Mutating a nanobody against a ribonuclease P protein

The target is the protein component of ribonuclease P from Prochlorococcus marinus, part of the enzyme that trims precursor tRNA.

Target sequence: MVLPKHMRLKGHRCFDFIYKEGSRFYSSSMVLRVTDANKKPQVKGKQSKTRHSIKCAISISNKVSKKSVTRNKLRRLFHHHLSLRLSNMACDNEIWAFISLKPSCMKNPDSTLLKECDKLLTKAGITK

Starting nanobody: EVQLVESGGGLVQAGGSLRLSCVASGINFPSAEMAWYRQPPGNERDWVATIYYTQPYYADSVKGRFTVSRDNAKNTLYLQMNSLEPEDTATYYCWDENNHIWGQGTLVTVSS

The site spans helices, strands and loops, and includes the target's Arg24, Tyr26, Lys63 and Pro103. Numbering runs sequentially along each chain and follows no antibody scheme. Every structure and binding outcome here is computed, not measured. Mutations are always in the binder, and the parent is the best design so far.

1. Thr50Ile (CDR2) comes with Glu97Gln (CDR3). Thr50 rests against the target's Tyr26, while Glu97 only grazes its Arg33 and Ser100. With this pair, the binder is predicted to bind far less avidly. No reliable complex emerges. Extra bulk at 50 or the lost charge at 97 could be responsible. The parent stays.

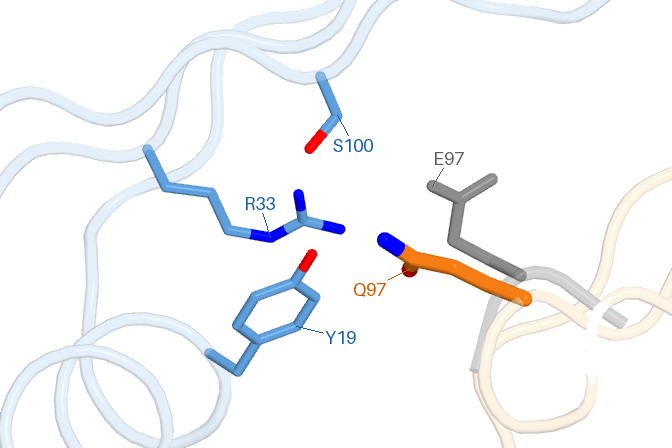
Glu97Gln, overlaid on the parent's pose near target Tyr19, Arg33 and Ser100, with the old side chain gray, the new one orange and target residues blue. Each close-up shows one of several predicted models, with close polar atoms joined by dashes; the text follows the consensus of the predictions, so the two can differ.

2. Tyr57Ala (CDR2) comes with Glu97Asp. Tyr57 leans on target Tyr26, and Glu97 skims Arg33 and Ser100. The pair is predicted to enhance affinity. Ala57 still touches Tyr26, and Asp97 forms a salt bridge with Arg33. The shorter acid probably places its charge better, though either mutation could contribute. Both carry forward.

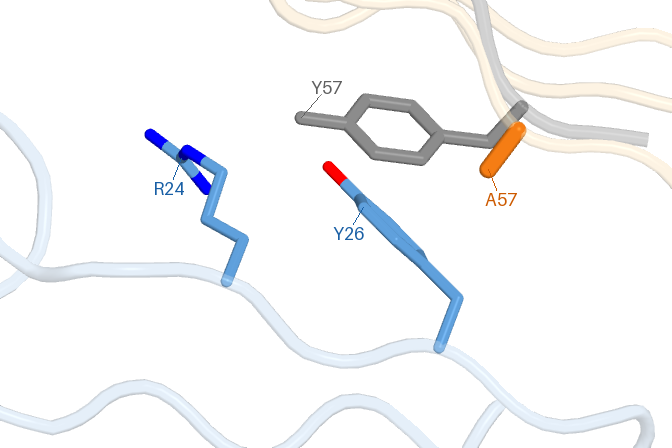
Tyr57Ala beside target Arg24 and Tyr26.

3. Thr50Asp puts an acid where threonine meets target Tyr26. The binding call is a large predicted weakening. The mutant has no dependable pose, perhaps because a carboxylate pays heavily to shed water beside an aromatic ring. Thr50 stays.

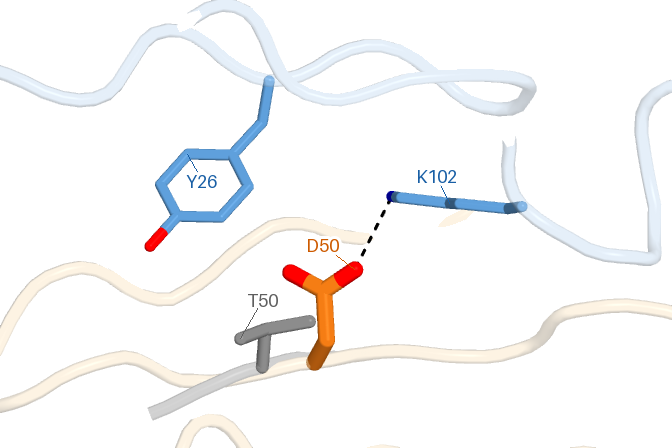
Thr50Asp near target Tyr26 and Lys102.

4. Tyr52Arg (CDR2) comes with Asp97Pro. Tyr52 lies against target Arg24 and hydrogen-bonds to it and to the backbone of Tyr19 and Lys20; Asp97 pairs with Arg33. Predicted binding suffers badly, and the docking is uncertain. Arginine would bring positive charge to a basic patch, and proline cannot form the salt bridge, so both are suspects. Neither is kept.

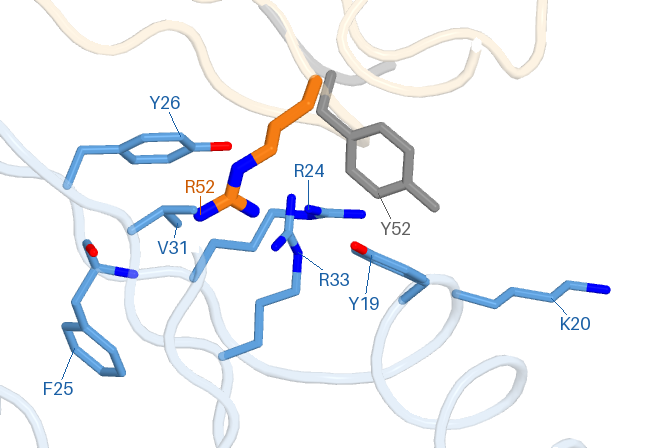
Tyr52Arg, overlaid on the parent's pose near target Tyr19, Lys20, Arg24 and Tyr26.

5. Ala57Tyr comes with Trp95Met (CDR3). Ala57 touches target Tyr26, and Trp95 sits against Lys63 and Pro103. The model estimates sharply diminished binding and finds no trustworthy pose. The starting design accommodates Tyr57, which casts some suspicion on methionine, but the two are not separated. The parent stands.

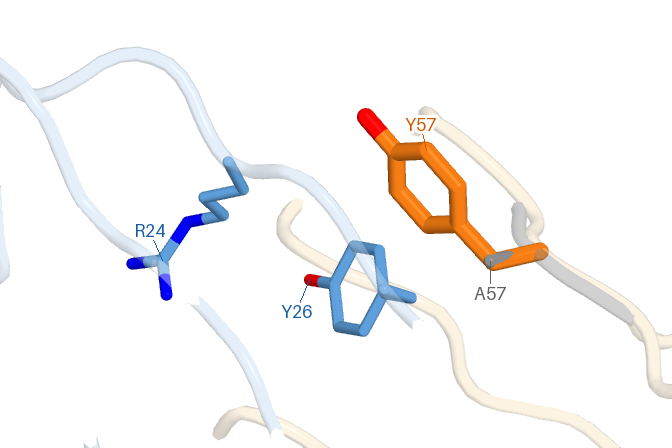
Ala57Tyr, overlaid on the parent's pose by target Arg24 and Tyr26.

6. Trp95Asp replaces the large ring against target Lys63 and Pro103 with a small acid. This is expected to raise affinity. Asp95 forms a salt bridge with Lys63, which also gains hydrogen bonds to the binder's Asn99 and Ile101 backbone. Binder Tyr37 trades contact with Ser104 for Lys102. A compact, polar residue seems to suit the lysine better than tryptophan does. Asp95 carries forward.

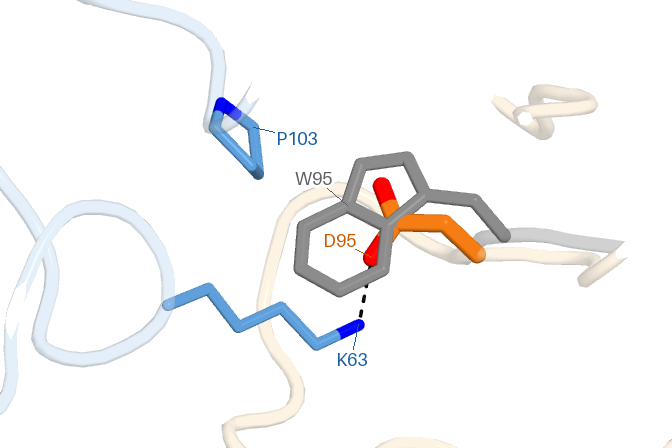
Trp95Asp with target Lys63 and Pro103.

7. Asn98Arg (CDR3) changes a residue with no steady target contact. With this mutation, the binder is predicted to bind more avidly. Arg98 forms a salt bridge with target Asp16 and lies along Tyr19, while the binder's Asn99 loses its bond to Lys63. The long cation appears to exploit an acidic spot on an otherwise basic site. This mutant becomes the parent.

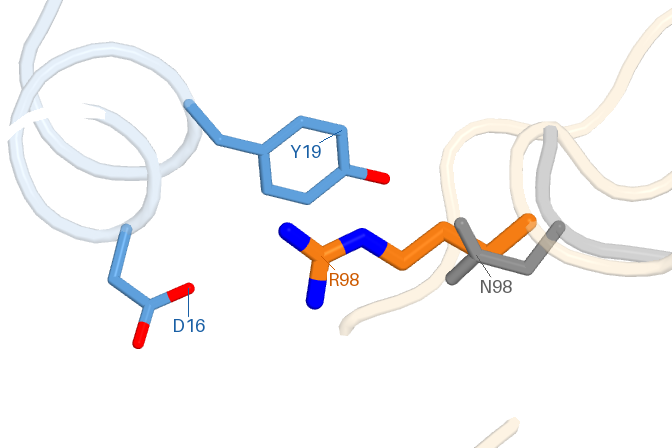
Asn98Arg with target Asp16 and Tyr19.

8. Asp97Ile alters a residue that now both hydrogen-bonds to target Tyr19 and pairs with Arg33. It is predicted to reduce affinity greatly. The model cannot place the binder with confidence, plausibly because a hydrocarbon side chain satisfies neither polar partner. Asp97 stays.

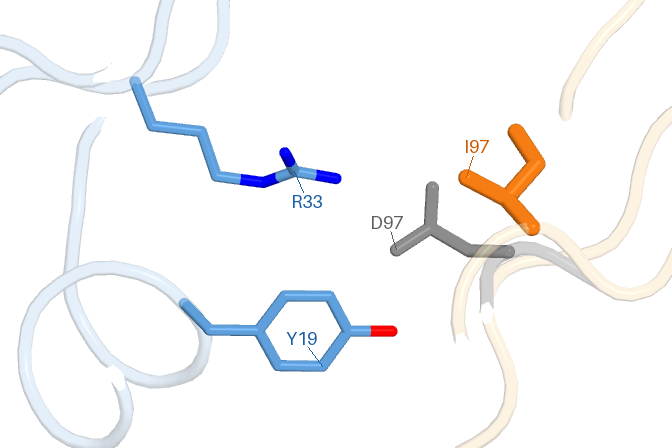
Asp97Ile, overlaid on the parent's pose near target Tyr19 and Arg33.

9. Asp95Glu comes with Asp97Val. Asp95 pairs with target Lys63, and Asp97 engages Tyr19 and Arg33. The predicted call is much weaker binding, with no settled pose. Valine's resemblance to isoleucine may be explanation enough, so Glu95 cannot be judged separately. Both are dropped.

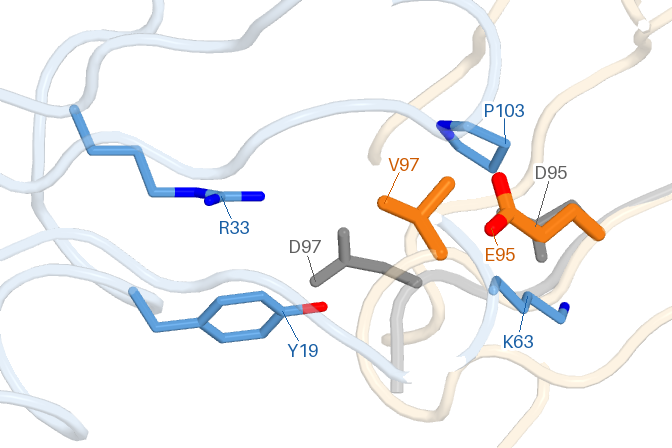
Asp95Glu and Asp97Val, overlaid on the parent's pose near target Tyr19, Arg33, Lys63 and Pro103.

10. Asp97Asn keeps the shape but removes the charge of the residue bonded to target Tyr19 and Arg33. Modelled binding suffers. Asn97 only brushes the two, suggesting that the amide replaces neither bond. The parent is retained.

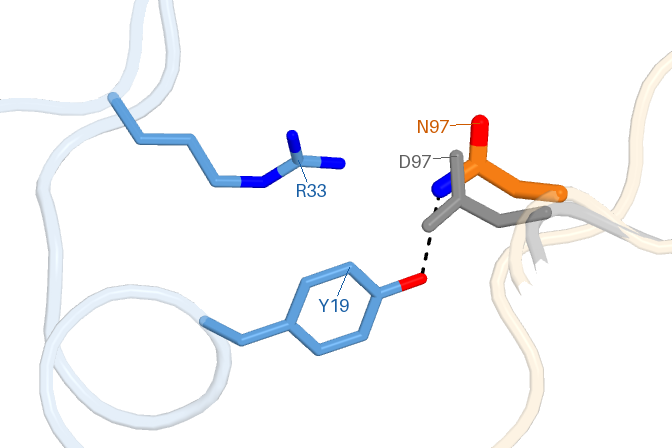
Asp97Asn with target Tyr19 and Arg33.

11. Glu33Phe (CDR1) comes with Ile101Gln (CDR3). Glu33 forms salt bridges with target Arg24 and Arg33, and both touches and hydrogen-bonds to Tyr26; Ile101 bonds to Lys63 through its backbone. The model estimates a steep fall in binding and offers no credible complex. Losing the acid is the likelier cause, since glutamine could keep a backbone bond. Neither mutation is kept.

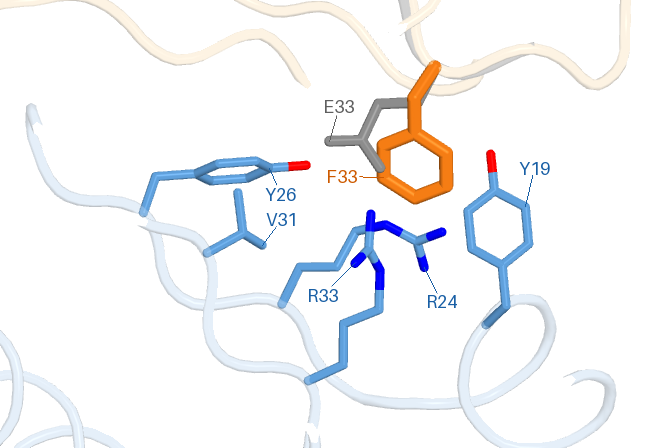
Glu33Phe, overlaid on the parent's pose among target Tyr19, Arg24, Tyr26 and Arg33.

12. Tyr52Pro removes a ring that rests on target Arg24 and hydrogen-bonds to the Lys20 backbone. This is expected to lower affinity. Pro52 keeps only the Arg24 contact and is probably too small to cover the patch. Tyr52 stays.

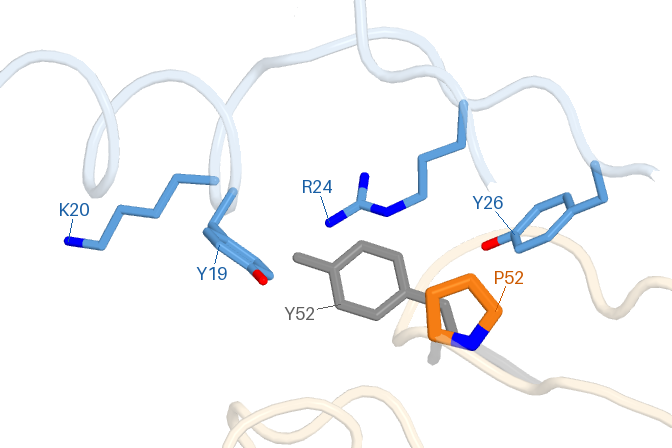
Tyr52Pro near target Tyr19, Lys20, Arg24 and Tyr26.

13. Thr50Asn comes with Tyr52Trp. Thr50 meets target Tyr26, while Tyr52 engages Lys20 and Arg24. With both, the binder is expected to bind more avidly. Asn50 keeps the Tyr26 contact, and Trp52 spreads across Tyr19, Lys20 and Arg24 without the old hydrogen bond. The binder's Glu33 gains contact with Tyr19 and its His100 with Pro103, although Lys63 loses its bonds to Asp95 and Ile101. The broader ring is a plausible source of the gain, but Asn50 may share the credit. Both carry forward.

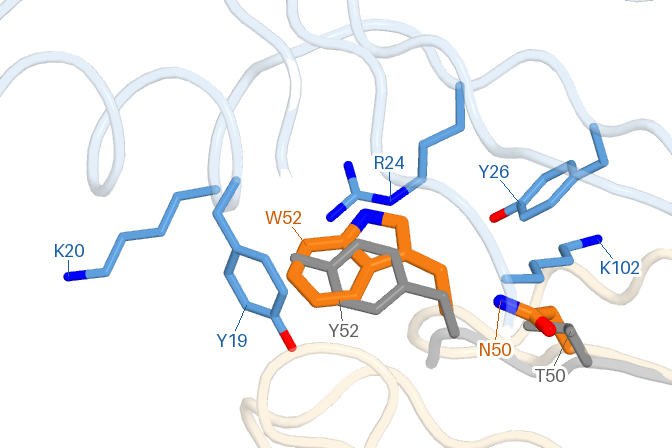
Thr50Asn and Tyr52Trp with target Tyr19, Lys20, Arg24 and Tyr26.

14. Asp97Pro, this time alone, replaces the acid paired with target Arg33. It is predicted to reduce affinity severely. Pro97 makes no lasting contact, and the binder's Glu33 and Trp52 lose Tyr19, although Asp95 and Ile101 regain Lys63. Proline offers no polar anchor and may also distort the loop. The parent stands.

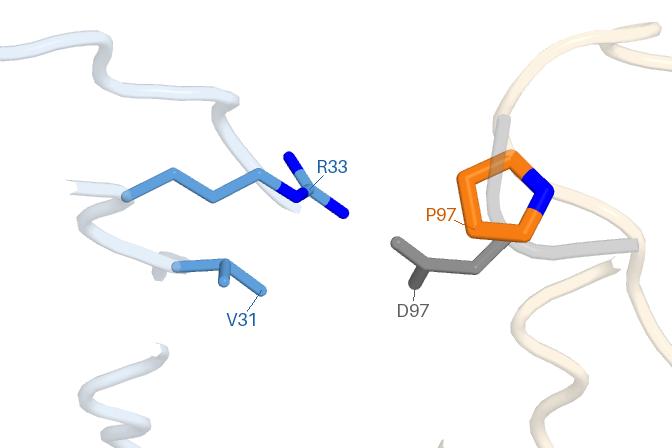
Asp97Pro near target Val31 and Arg33.

15. Asp97Glu lengthens the salt-bridge partner of target Arg33 by one carbon. The binding call is a predicted weakening. Glu97 pairs with Lys102 instead, and the binder's Tyr37 and Asn50 also hydrogen-bond to that lysine, while Glu33 and Trp52 again lose Tyr19. Reach seems to matter as well as charge. Asp97 stays.

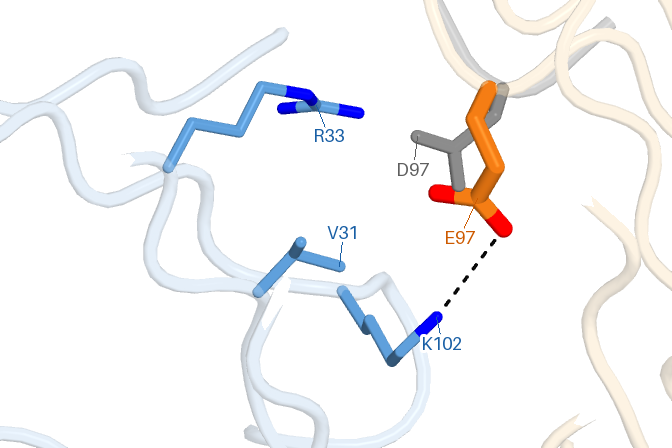
Asp97Glu with target Val31, Arg33 and Lys102.

16. Ala57Val comes with Asp97Thr. Ala57 touches target Tyr26, and Asp97 pairs with Arg33. Modelled binding is essentially unaffected. Val57 keeps the Tyr26 contact, Thr97 hydrogen-bonds to Tyr19, and the binder's Asp95 and Asn99 bond to Lys63. These bonds, or the larger valine, may offset the lost Arg33 salt bridge. The parent is retained.

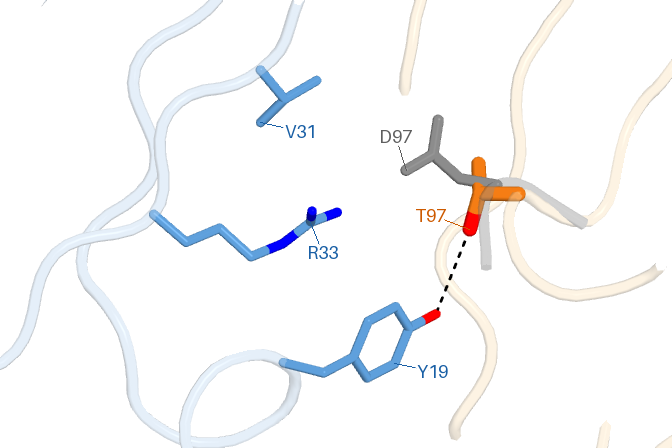
Asp97Thr with target Tyr19, Val31 and Arg33.

The best design is mutant 13, which carries Thr50Asn, Tyr52Trp, Tyr57Ala, Trp95Asp, Glu97Asp and Asn98Arg. It has a confidently modelled interface and is predicted to bind far better than the start.

Final nanobody: EVQLVESGGGLVQAGGSLRLSCVASGINFPSAEMAWYRQPPGNERDWVANIWYTQPAYADSVKGRFTVSRDNAKNTLYLQMNSLEPEDTATYYCDDDRNHIWGQGTLVTVSS

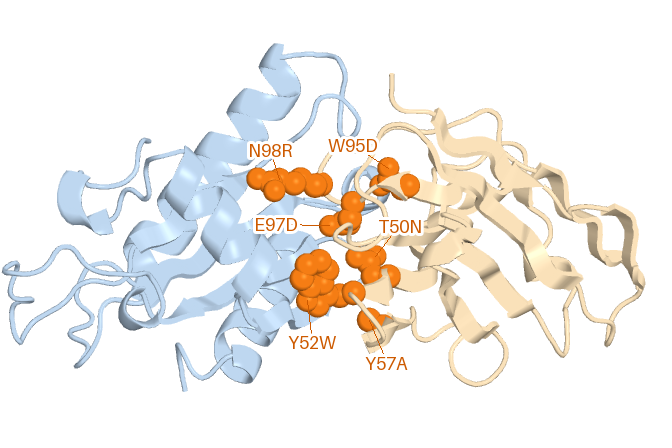
The whole final complex, with the target pale blue, the binder pale orange and side chains that differ from the start as orange spheres.

The predictions favor a binder that meets this basic site with well-placed acids: Glu33 against target Arg24 and Arg33, and Asp97 against Arg33. Aspartate also beats tryptophan at binder position 95, although its salt bridge to Lys63 comes and goes. Arginine is favored at 98, where it reaches target Asp16 and Tyr19.

The predictions also favor a broad aromatic at binder position 52, covering target Tyr19, Lys20 and Arg24, and small neutral residues at 50 and 57, beside Tyr26. The unmutated framework supplies the rest: Trp47 against target Tyr26, Tyr37 and Trp102 against Pro103, and Asp46 paired with Lys107.

They disfavor aspartate at 50, proline at 52 and, probably, losing the acid at 33. At 97, isoleucine and proline fare very poorly, and even asparagine and glutamate fall short. Only threonine, tested alongside Val57, keeps pace with aspartate, suggesting that this position needs a short side chain that actually bonds to target Arg33 or Tyr19.